The target is the ECU08_0985 protein from Encephalitozoon.

Target sequence: MHLHTKPRCGKISTDKAAMVCDRCSGKCYICTLDAGTSPTRVYICTSCFHSTYKDRCIVCGLKDPRNTAHCCRECRLLQKNHDRCPVVIQ

Starting binder sequence: PLSPADREVLLDLIRRTRFFIRNAKEKELIREFLRNFREMNPFRFLRRVLRRLERVAARVFGNPGLSEEEALERVEEESDEILDEAIAELEAQ

Predicted structure:
Amino acid sequence: MHLHTKPRCGKISTDKAAMVCDRCSGKCYICTLDAGTSPTRVYICTSCFHSTYKDRCIVCGLKDPRNTAHCCRECRLLQKNHDRCPVVIQ
Amino acid sequence: PLSPADREVLLDLIRRTRFFIRNAKEKELIREFLRNFREMNPFRFLRRVLRRLERVAARVFGNPGLSEEEALERVEEESDEILDEAIAELEAQ
Repeated sequence: MHLHTKPRCGKISTDKAAMVCDRCSGKCYICTLDAGTSPTRVYICTSCFHSTYKDRCIVCGLKDPRNTAHCCRECRLLQKNHDRCPVVIQ
Repeated sequence: PLSPADREVLLDLIRRTRFFIRNAKEKELIREFLRNFREMNPFRFLRRVLRRLERVAARVFGNPGLSEEEALERVEEESDEILDEAIAELEAQ
């Protein structure tokens, strides 16, 4: 996987669950389609948990999300380094 | 004016948008993503950017004279220009 912009965080995801707001709930955090059956929970590194996405929806950035984030099966299969924090730094 | 935290989130969301466009490889998936992401997003700046991208996708993917591969390449190229402008605008603040 390559991006034209700066590299992703790349740190090991921890047990810190990524969160989403009510509007983004049930949707894949990557493609924004219905996460479907057998979605995977999304985790982030400690650094992003305390900084960029502290108390923010990982999909839209809205404050005070109440729901856990998920990745649909299709997006999960396309990604590499599933154990790495998905946040793009700088 | 955006807070530094809001700016960092917006930069991340713009980079994710570029990543999705380059890697989805399917016209309908790109169209649906841009619409959903715009509708779900509270940031006026990003909604404006995504609306511009939606217009590019509608025009290019709606052109029957382009193959799917040609259309995907054209959308990627034009969206890169829009996203580069957006990044530069955020970084200038």

Every structure and binding effect described here is a computational prediction, not a measurement.

In the F20→V/P42→A/E76→A mutant, the predicted interaction with the target is strengthened. The starting binder has no reliable placement, whereas this one docks. V20, in the binder's first helix, rests against target I30, and binder loop residue A42 forms a backbone-to-backbone hydrogen bond with target C60. A76, in the fourth helix, makes no lasting contact. Valine may fit where phenylalanine is too bulky, and replacing proline frees a backbone NH, but the credit cannot be divided. This mutant becomes the parent sequence.

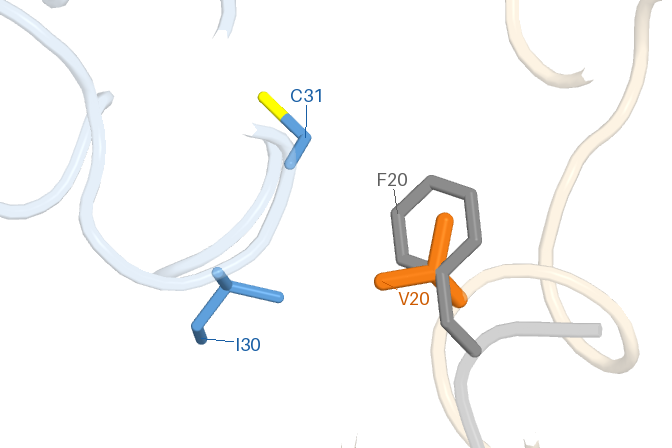
F20→V beside target I30 and C31, with the old side chain in gray, the new one in orange and target residues in blue. In every panel, a dashed line is a polar contact in that particular model; some don't hold up in repeat predictions, and the text doesn't count them.

Following L83→R, the binder is predicted to bind much more weakly. L83 lies in the fourth helix without steady target contact, yet arginine there leaves the complex with no dependable pose. The contacts do not explain this; the leucine may support the binder's own fold. The parent sequence stays.

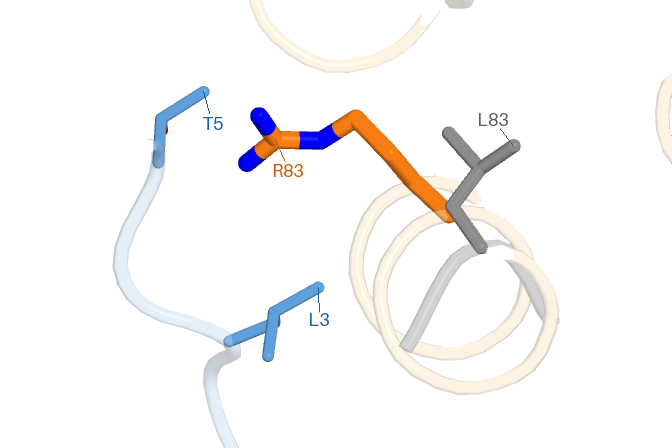
L83→R overlaid on the parent's pose, with target L3 and T5.

For the binder carrying L13→F/V20→I/F43→D, the modelled association is strongly disfavored relative to the parent sequence. In the parent, binder L13 grazes target Y53, I58 and V59, V20 meets target I30, and F43 brushes target R56, C60 and G61. The mutant no longer docks reliably and is dropped. Added bulk on the first helix or a new charge in the loop could be responsible.

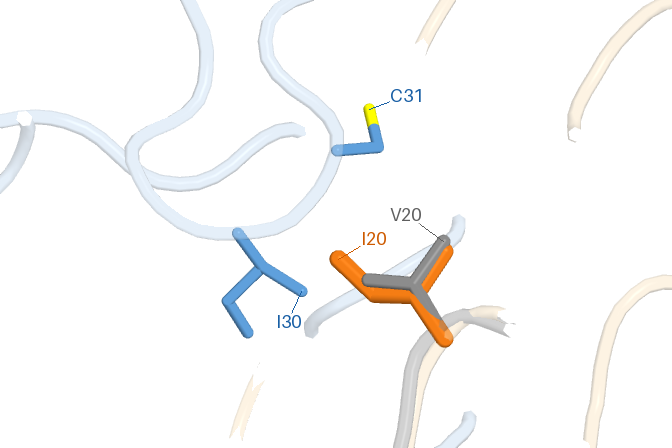
V20→I overlaid on the parent's pose, with target I30 and C31.

Should E39→D/F43→H/I87→N be adopted, the target is expected to be held far more weakly, so the parent sequence stays. Binder E39, in the second helix, only skims target R23, F43 makes light contacts, and I87 has no steady ones. Even so, a defined pose is lost. Two hydrophobic side chains become polar, which might unsettle the binder itself.

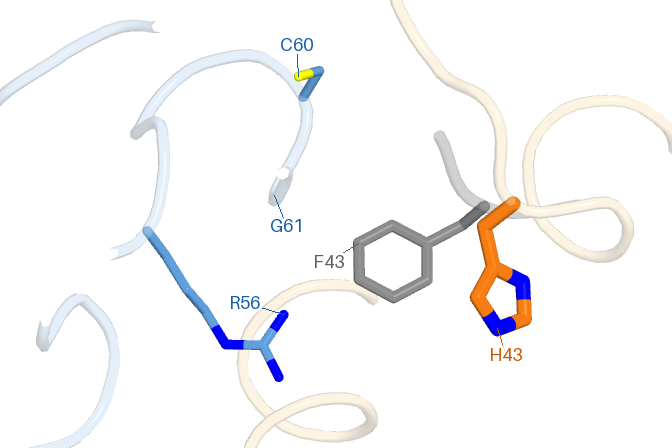
F43→H overlaid on the parent's pose, with target R56, C60 and G61.

The computed effect of D84→N on binding is about nil. Binder D84, in the fourth helix, just reaches target L3, and asparagine makes no persistent contact. Neither the charge nor this glancing contact appears to matter much. The mutation is not carried forward.

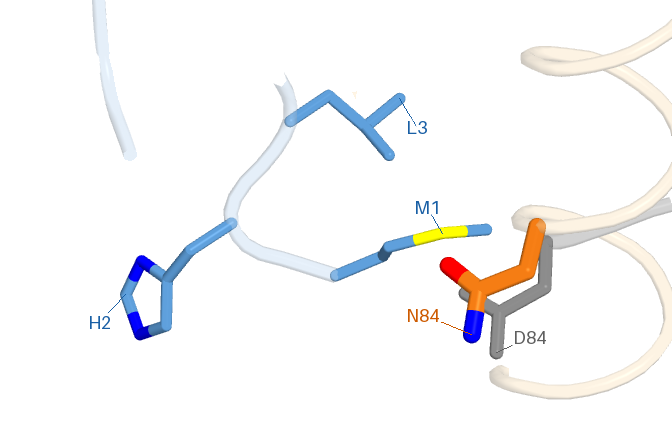
D84→N with target M1, H2 and L3.

In the F43→M mutant, the predicted interaction is greatly weakened. Methionine keeps this loop position hydrophobic, but the binder loses its settled pose. The phenylalanine's faint contacts with target R56, C60 and G61 hardly account for that, so its ring may help shape the binder's loop. This would also fit the mutants containing aspartate or histidine here. F43 stays.

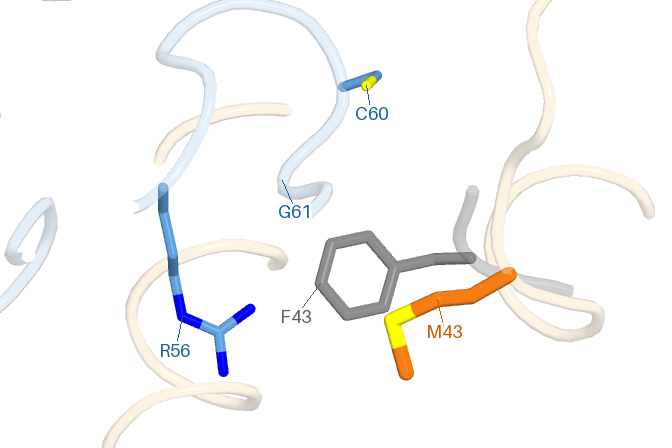
F43→M overlaid on the parent's pose, with target R56, C60 and G61.

Following D12→K/R16→M/N23→A, all in the first helix, the binder is predicted to bind much more weakly. Binder D12 hydrogen-bonds to target Y53 and the V88 backbone, and lies against Y53 and V87. Binder R16 hydrogen-bonds to target Y53 and the backbone of Y29 and I58, while resting on Y29 and I30. Binder N23 meets target L78. Reversing one charge and removing another plausibly dismantles this polar network. No clear pose remains, and the mutant is discarded.

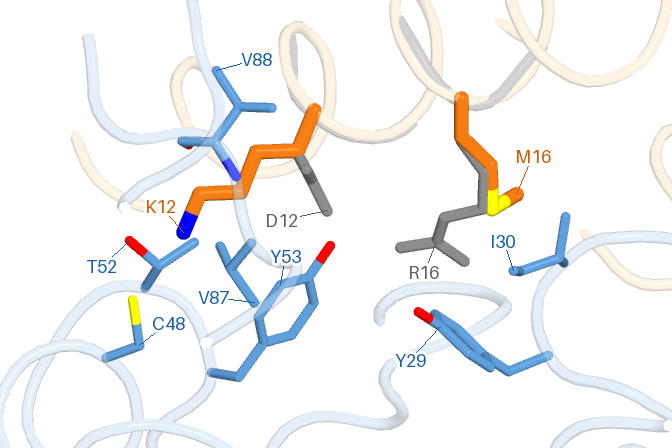
R16→M and D12→K overlaid on the parent's pose, with target residues including Y29, I30, Y53 and V88.

For the binder carrying D12→V/R16→W/V20→Y, the computed association is heavily disfavored, and the parent sequence stands. Valine cannot reproduce D12's side-chain hydrogen bonds, tryptophan lacks arginine's flexible reach toward the target backbone, and tyrosine returns a large ring to the site facing target I30. Any of these could explain why the placement becomes uncertain.

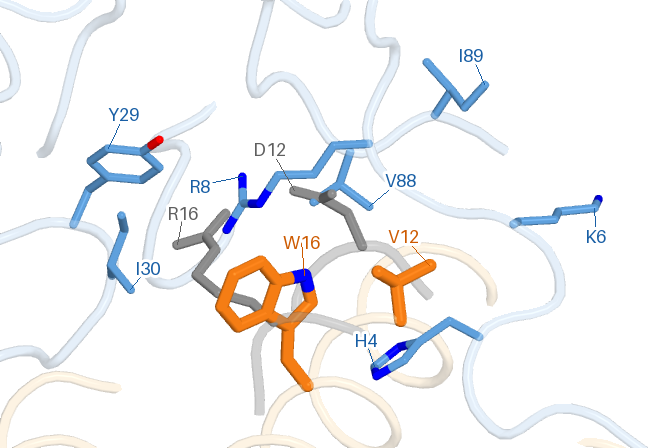
R16→W and D12→V with target residues including Y29, I30, V88 and I89.

Should D6→E/E8→A/F19→K be adopted, the modelled hold on the target becomes far weaker. Along the parent's first helix, D6 forms a salt bridge with target R56, E8 grazes target T52, and F19 covers target I30 and L78. Glutamate keeps the charge but changes its reach, while lysine brings a charge to a hydrophobic patch. The latter seems the likelier cause of the lost pose, though it is not tested alone. None is kept.

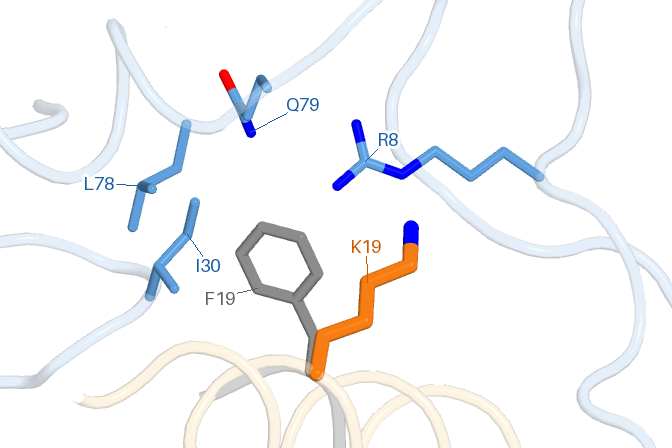
F19→K overlaid on the parent's pose, with target R8, I30, L78 and Q79.

The predicted effect of V9→A/D12→E/F43→S on binding is strongly unfavorable, and no trustworthy pose emerges. Alanine offers less surface than binder V9 does to target T52 and Y53, and glutamate may overshoot D12's hydrogen-bonding partners. Since replacing F43 alone is already damaging, the mutant says little about the other two positions. It is set aside.

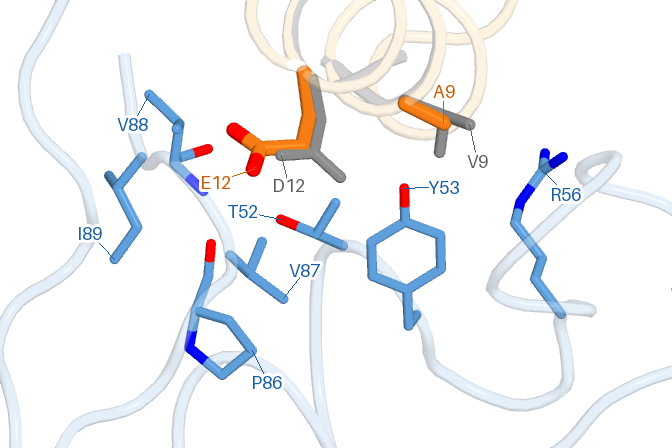
D12→E and V9→A overlaid on the parent's pose, with target residues including T52, Y53, V87 and V88.

In the E8→Q/V9→I/E32→K mutant, the predicted interaction is greatly strengthened. Binder Q8 settles against target T52, which glutamate only grazed. I9 keeps valine's contacts with target T52 and Y53 and extends to R56. K32, in the second helix, lies on target L33 as the glutamate did. In the binder's loop, N41 now meets target C60, while A42 loses its backbone bond to that residue. Fuller packing may explain the gain, though the reduced negative charge could also contribute. All three mutations enter the parent sequence.

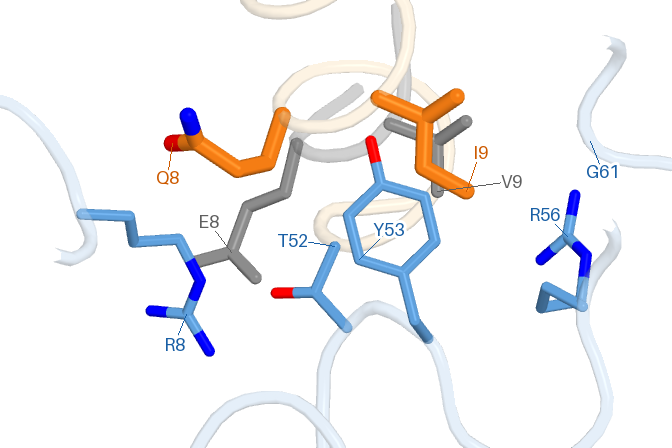
V9→I and E8→Q with target R8, T52, Y53, R56 and G61.

Following R16→L/F33→Y/M40→Y, the binder is expected to bind much more weakly, and its placement becomes unreliable. Leucine cannot make R16's hydrogen bonds to the backbone of target Y29 and I58. In the second helix, F33 sits on target C31 and T32, and M40 fits against target C24, K27 and T32, with its backbone bonded to R23. Tyrosines may crowd these sites. The parent sequence is unchanged.

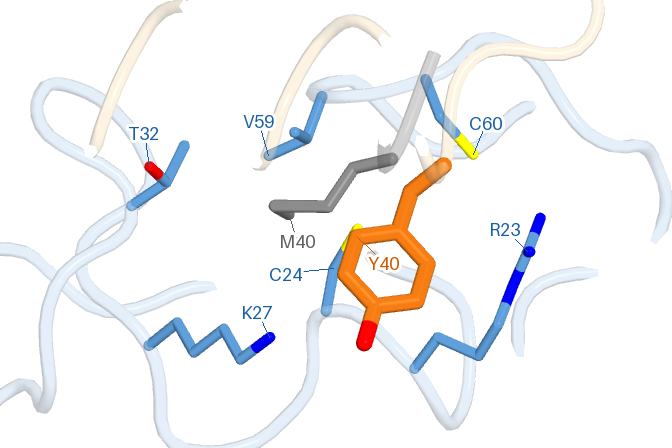
M40→Y with target R23, C24, K27, T32, V59 and C60.

For the binder carrying D12→F, the modelled association is disfavored relative to the parent sequence. The binder still docks, and the new ring lies against target Y53 and V87, but aspartate's hydrogen bond to Y53 is gone. Hydrophobic contact apparently does not make up for the polar interaction, so D12 stays.

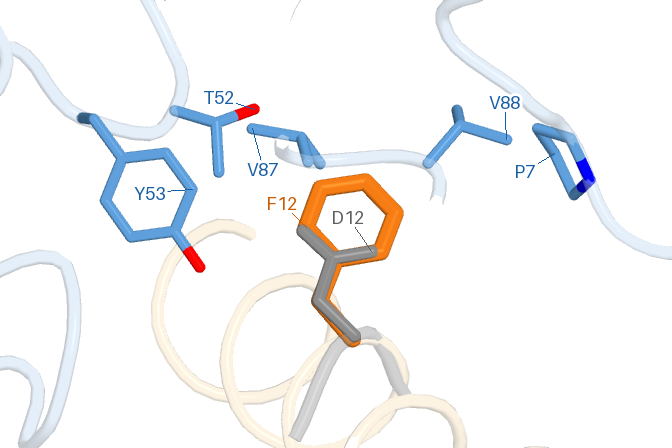
D12→F with target P7, T52, Y53, V87 and V88.

Should L29→F be adopted, the target is predicted to be held more tightly. Binder L29, in the second helix, scarcely reaches target L33, whereas phenylalanine lies against both C31 and L33. Elsewhere, binder I9 gains contact with target G61 and N36 hydrogen-bonds to target T32, while binder K32 and F33 lose their packing on target L33 and T32, respectively. The larger ring seems to cover a hydrophobic surface that leucine leaves open. F29 joins the parent sequence.

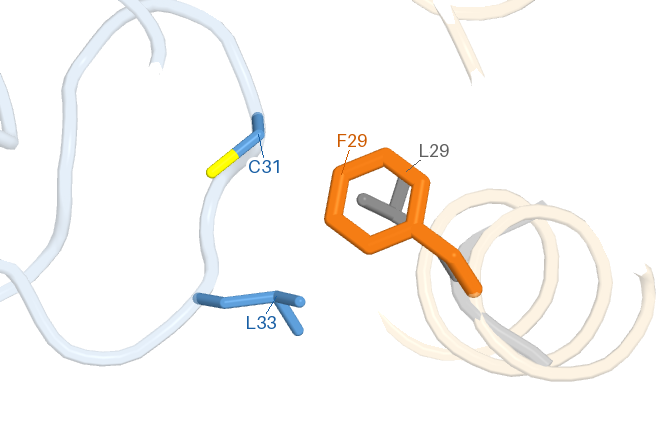
L29→F with target C31 and L33.

The computed effect of R16→I/F19→L/K32→R on binding is severely unfavorable. Isoleucine removes R16's hydrogen bonds to target Y29, I58 and Y53, and leucine offers less than F19 to target I30 and L78. Binder K32 by now only skims target L33. As with every other R16 replacement, no firm pose survives, although other mutations always accompany it. The mutant is dropped.

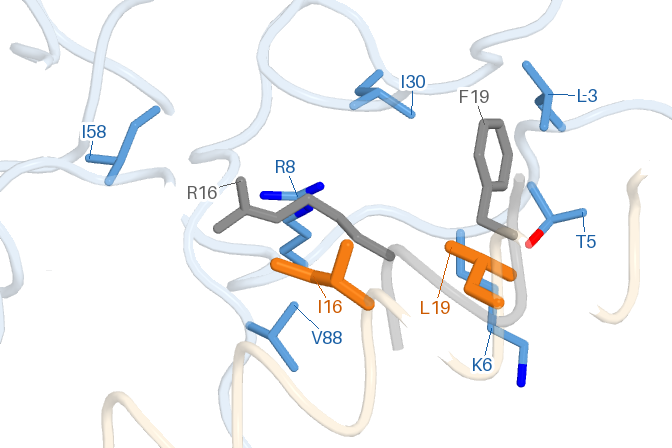
R16→I and F19→L with target residues including I30, I58 and V88.

In the R15→E/F19→L/R22→E mutant, the predicted interaction is weakened. Binder positions 15 and 22 have no steady target contact before or after, while L19 loses the ring's contacts with target I30 and L78. Binder N36 also loses its hydrogen bonding to target T32, although I9 gains contact with target T52. Leucine is probably too short for its site, but the two charge reversals may contribute. The parent sequence stays.

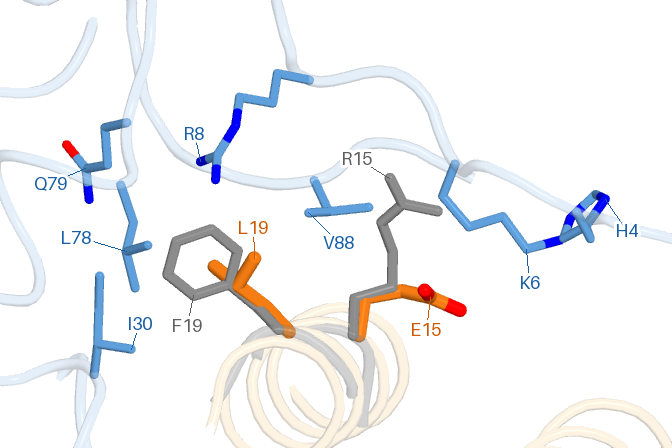
F19→L and R15→E with target residues including I30, L78 and Q79.

Following L13→Q, the binder is predicted to bind more strongly. Leucine at this first-helix position only brushes target I58 and V59, whereas glutamine hydrogen-bonds to the V59 backbone. Binder N41 gives up its own bond to that backbone, and R16 loses its bond to target Y53. An amide appears to suit this exposed stretch of target backbone better than a hydrocarbon, despite those losses. Q13 is carried forward.

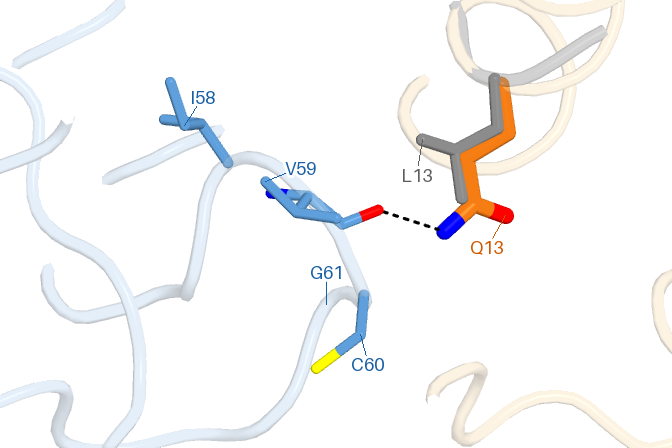
L13→Q with target I58, V59, C60 and G61.

For the binder carrying F19→Y/N41→S/A58→E, the computed association is less favored than for the parent sequence. Y19 keeps the contacts with target I30 and I89 but loses L78. S41 lacks asparagine's slight contact with target V59 and C60, and binder position 58, in the third helix, still has no steady contact. Binder N23 and F43 also come away from target L78 and G61, respectively. The added hydroxyl may suit the hydrophobic patch poorly, though it is not isolated. None is kept.

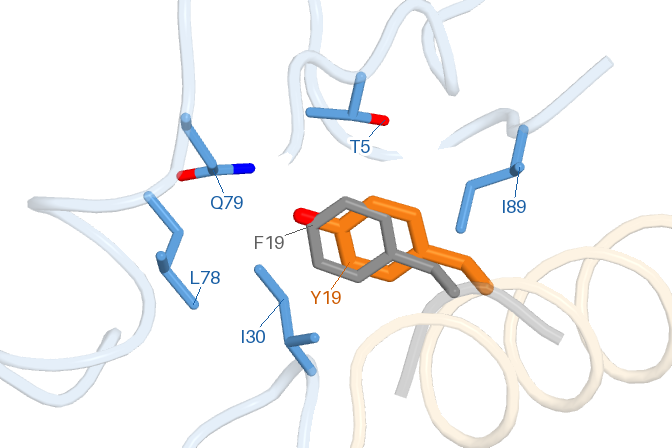
F19→Y with target T5, I30, L78, Q79 and I89.

Should A5→T/Q8→V/M40→Q be adopted, the target is expected to be held much more weakly. Binder T5 packs against target T52, which alanine only grazed, and V8 touches it as glutamine did. Q40 keeps target C24 and K27 and hydrogen-bonds to K27, but loses methionine's packing on R23 and T32. Binder R16 regains its bond to target Y53. Poorer filling of the methionine site may matter, but these contacts do not readily explain so large a drop. The mutant is rejected.

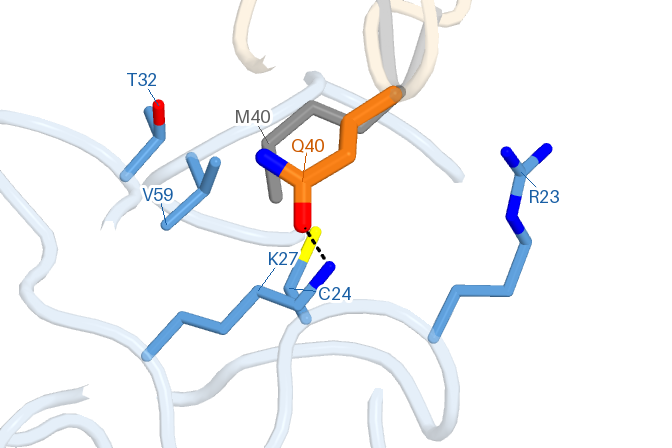
M40→Q with target R23, C24, K27, T32 and V59.

The best design carries E8→Q/V9→I/L13→Q/F20→V/L29→F/E32→K/P42→A/E76→A. It has a confidently modelled interface and is predicted to bind far better than the starting binder.

Final binder sequence: PLSPADRQILLDQIRRTRFVIRNAKEKEFIRKFLRNFREMNAFRFLRRVLRRLERVAARVFGNPGLSEEEALERVAEESDEILDEAIAELEAQ

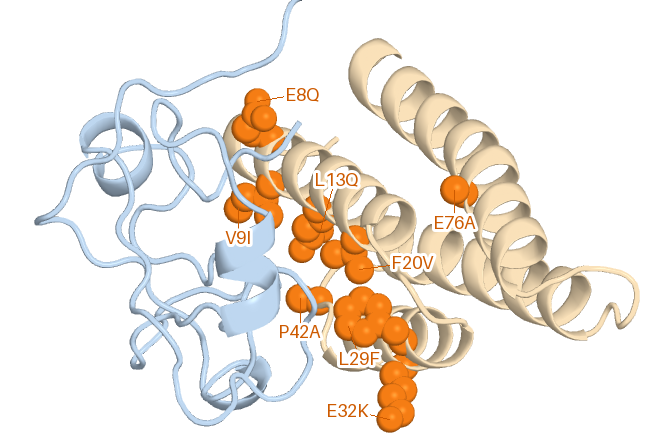
The final complex, with the target in pale blue, the binder in pale orange and side chains that differ from the start as orange spheres.

The predictions favor a binder whose first helix combines polar and hydrophobic contacts. The polar side chains are D6, paired with target R56; D12, bonded to target Y53; and Q13 and R16, bonded to the backbone of target V59 and I58. Beside them, Q8 and a branched hydrophobic I9 cover the surface around target T52. A compact V20 and an aromatic F19 meet target I30, with F19 also reaching L78 and I89, and N23 resting on L78.

The second helix and following loop mainly supply hydrophobic side chains: F29, F33 and F37 across target C31, T32, L33 and V59, a flexible M40 against target R23, C24, K27 and T32, and F43 on target G61. The backbone of binder E39 adds a hydrogen bond to target R23.

Single mutations support phenylalanine at binder positions 29 and 43, glutamine at 13 and aspartate over phenylalanine at 12, and they warn against arginine at 83 despite its lack of target contact. With less certainty, since the mutations come in groups, the predictions also favor leaving R16, F19 and M40 in place and avoiding anything larger than valine at position 20.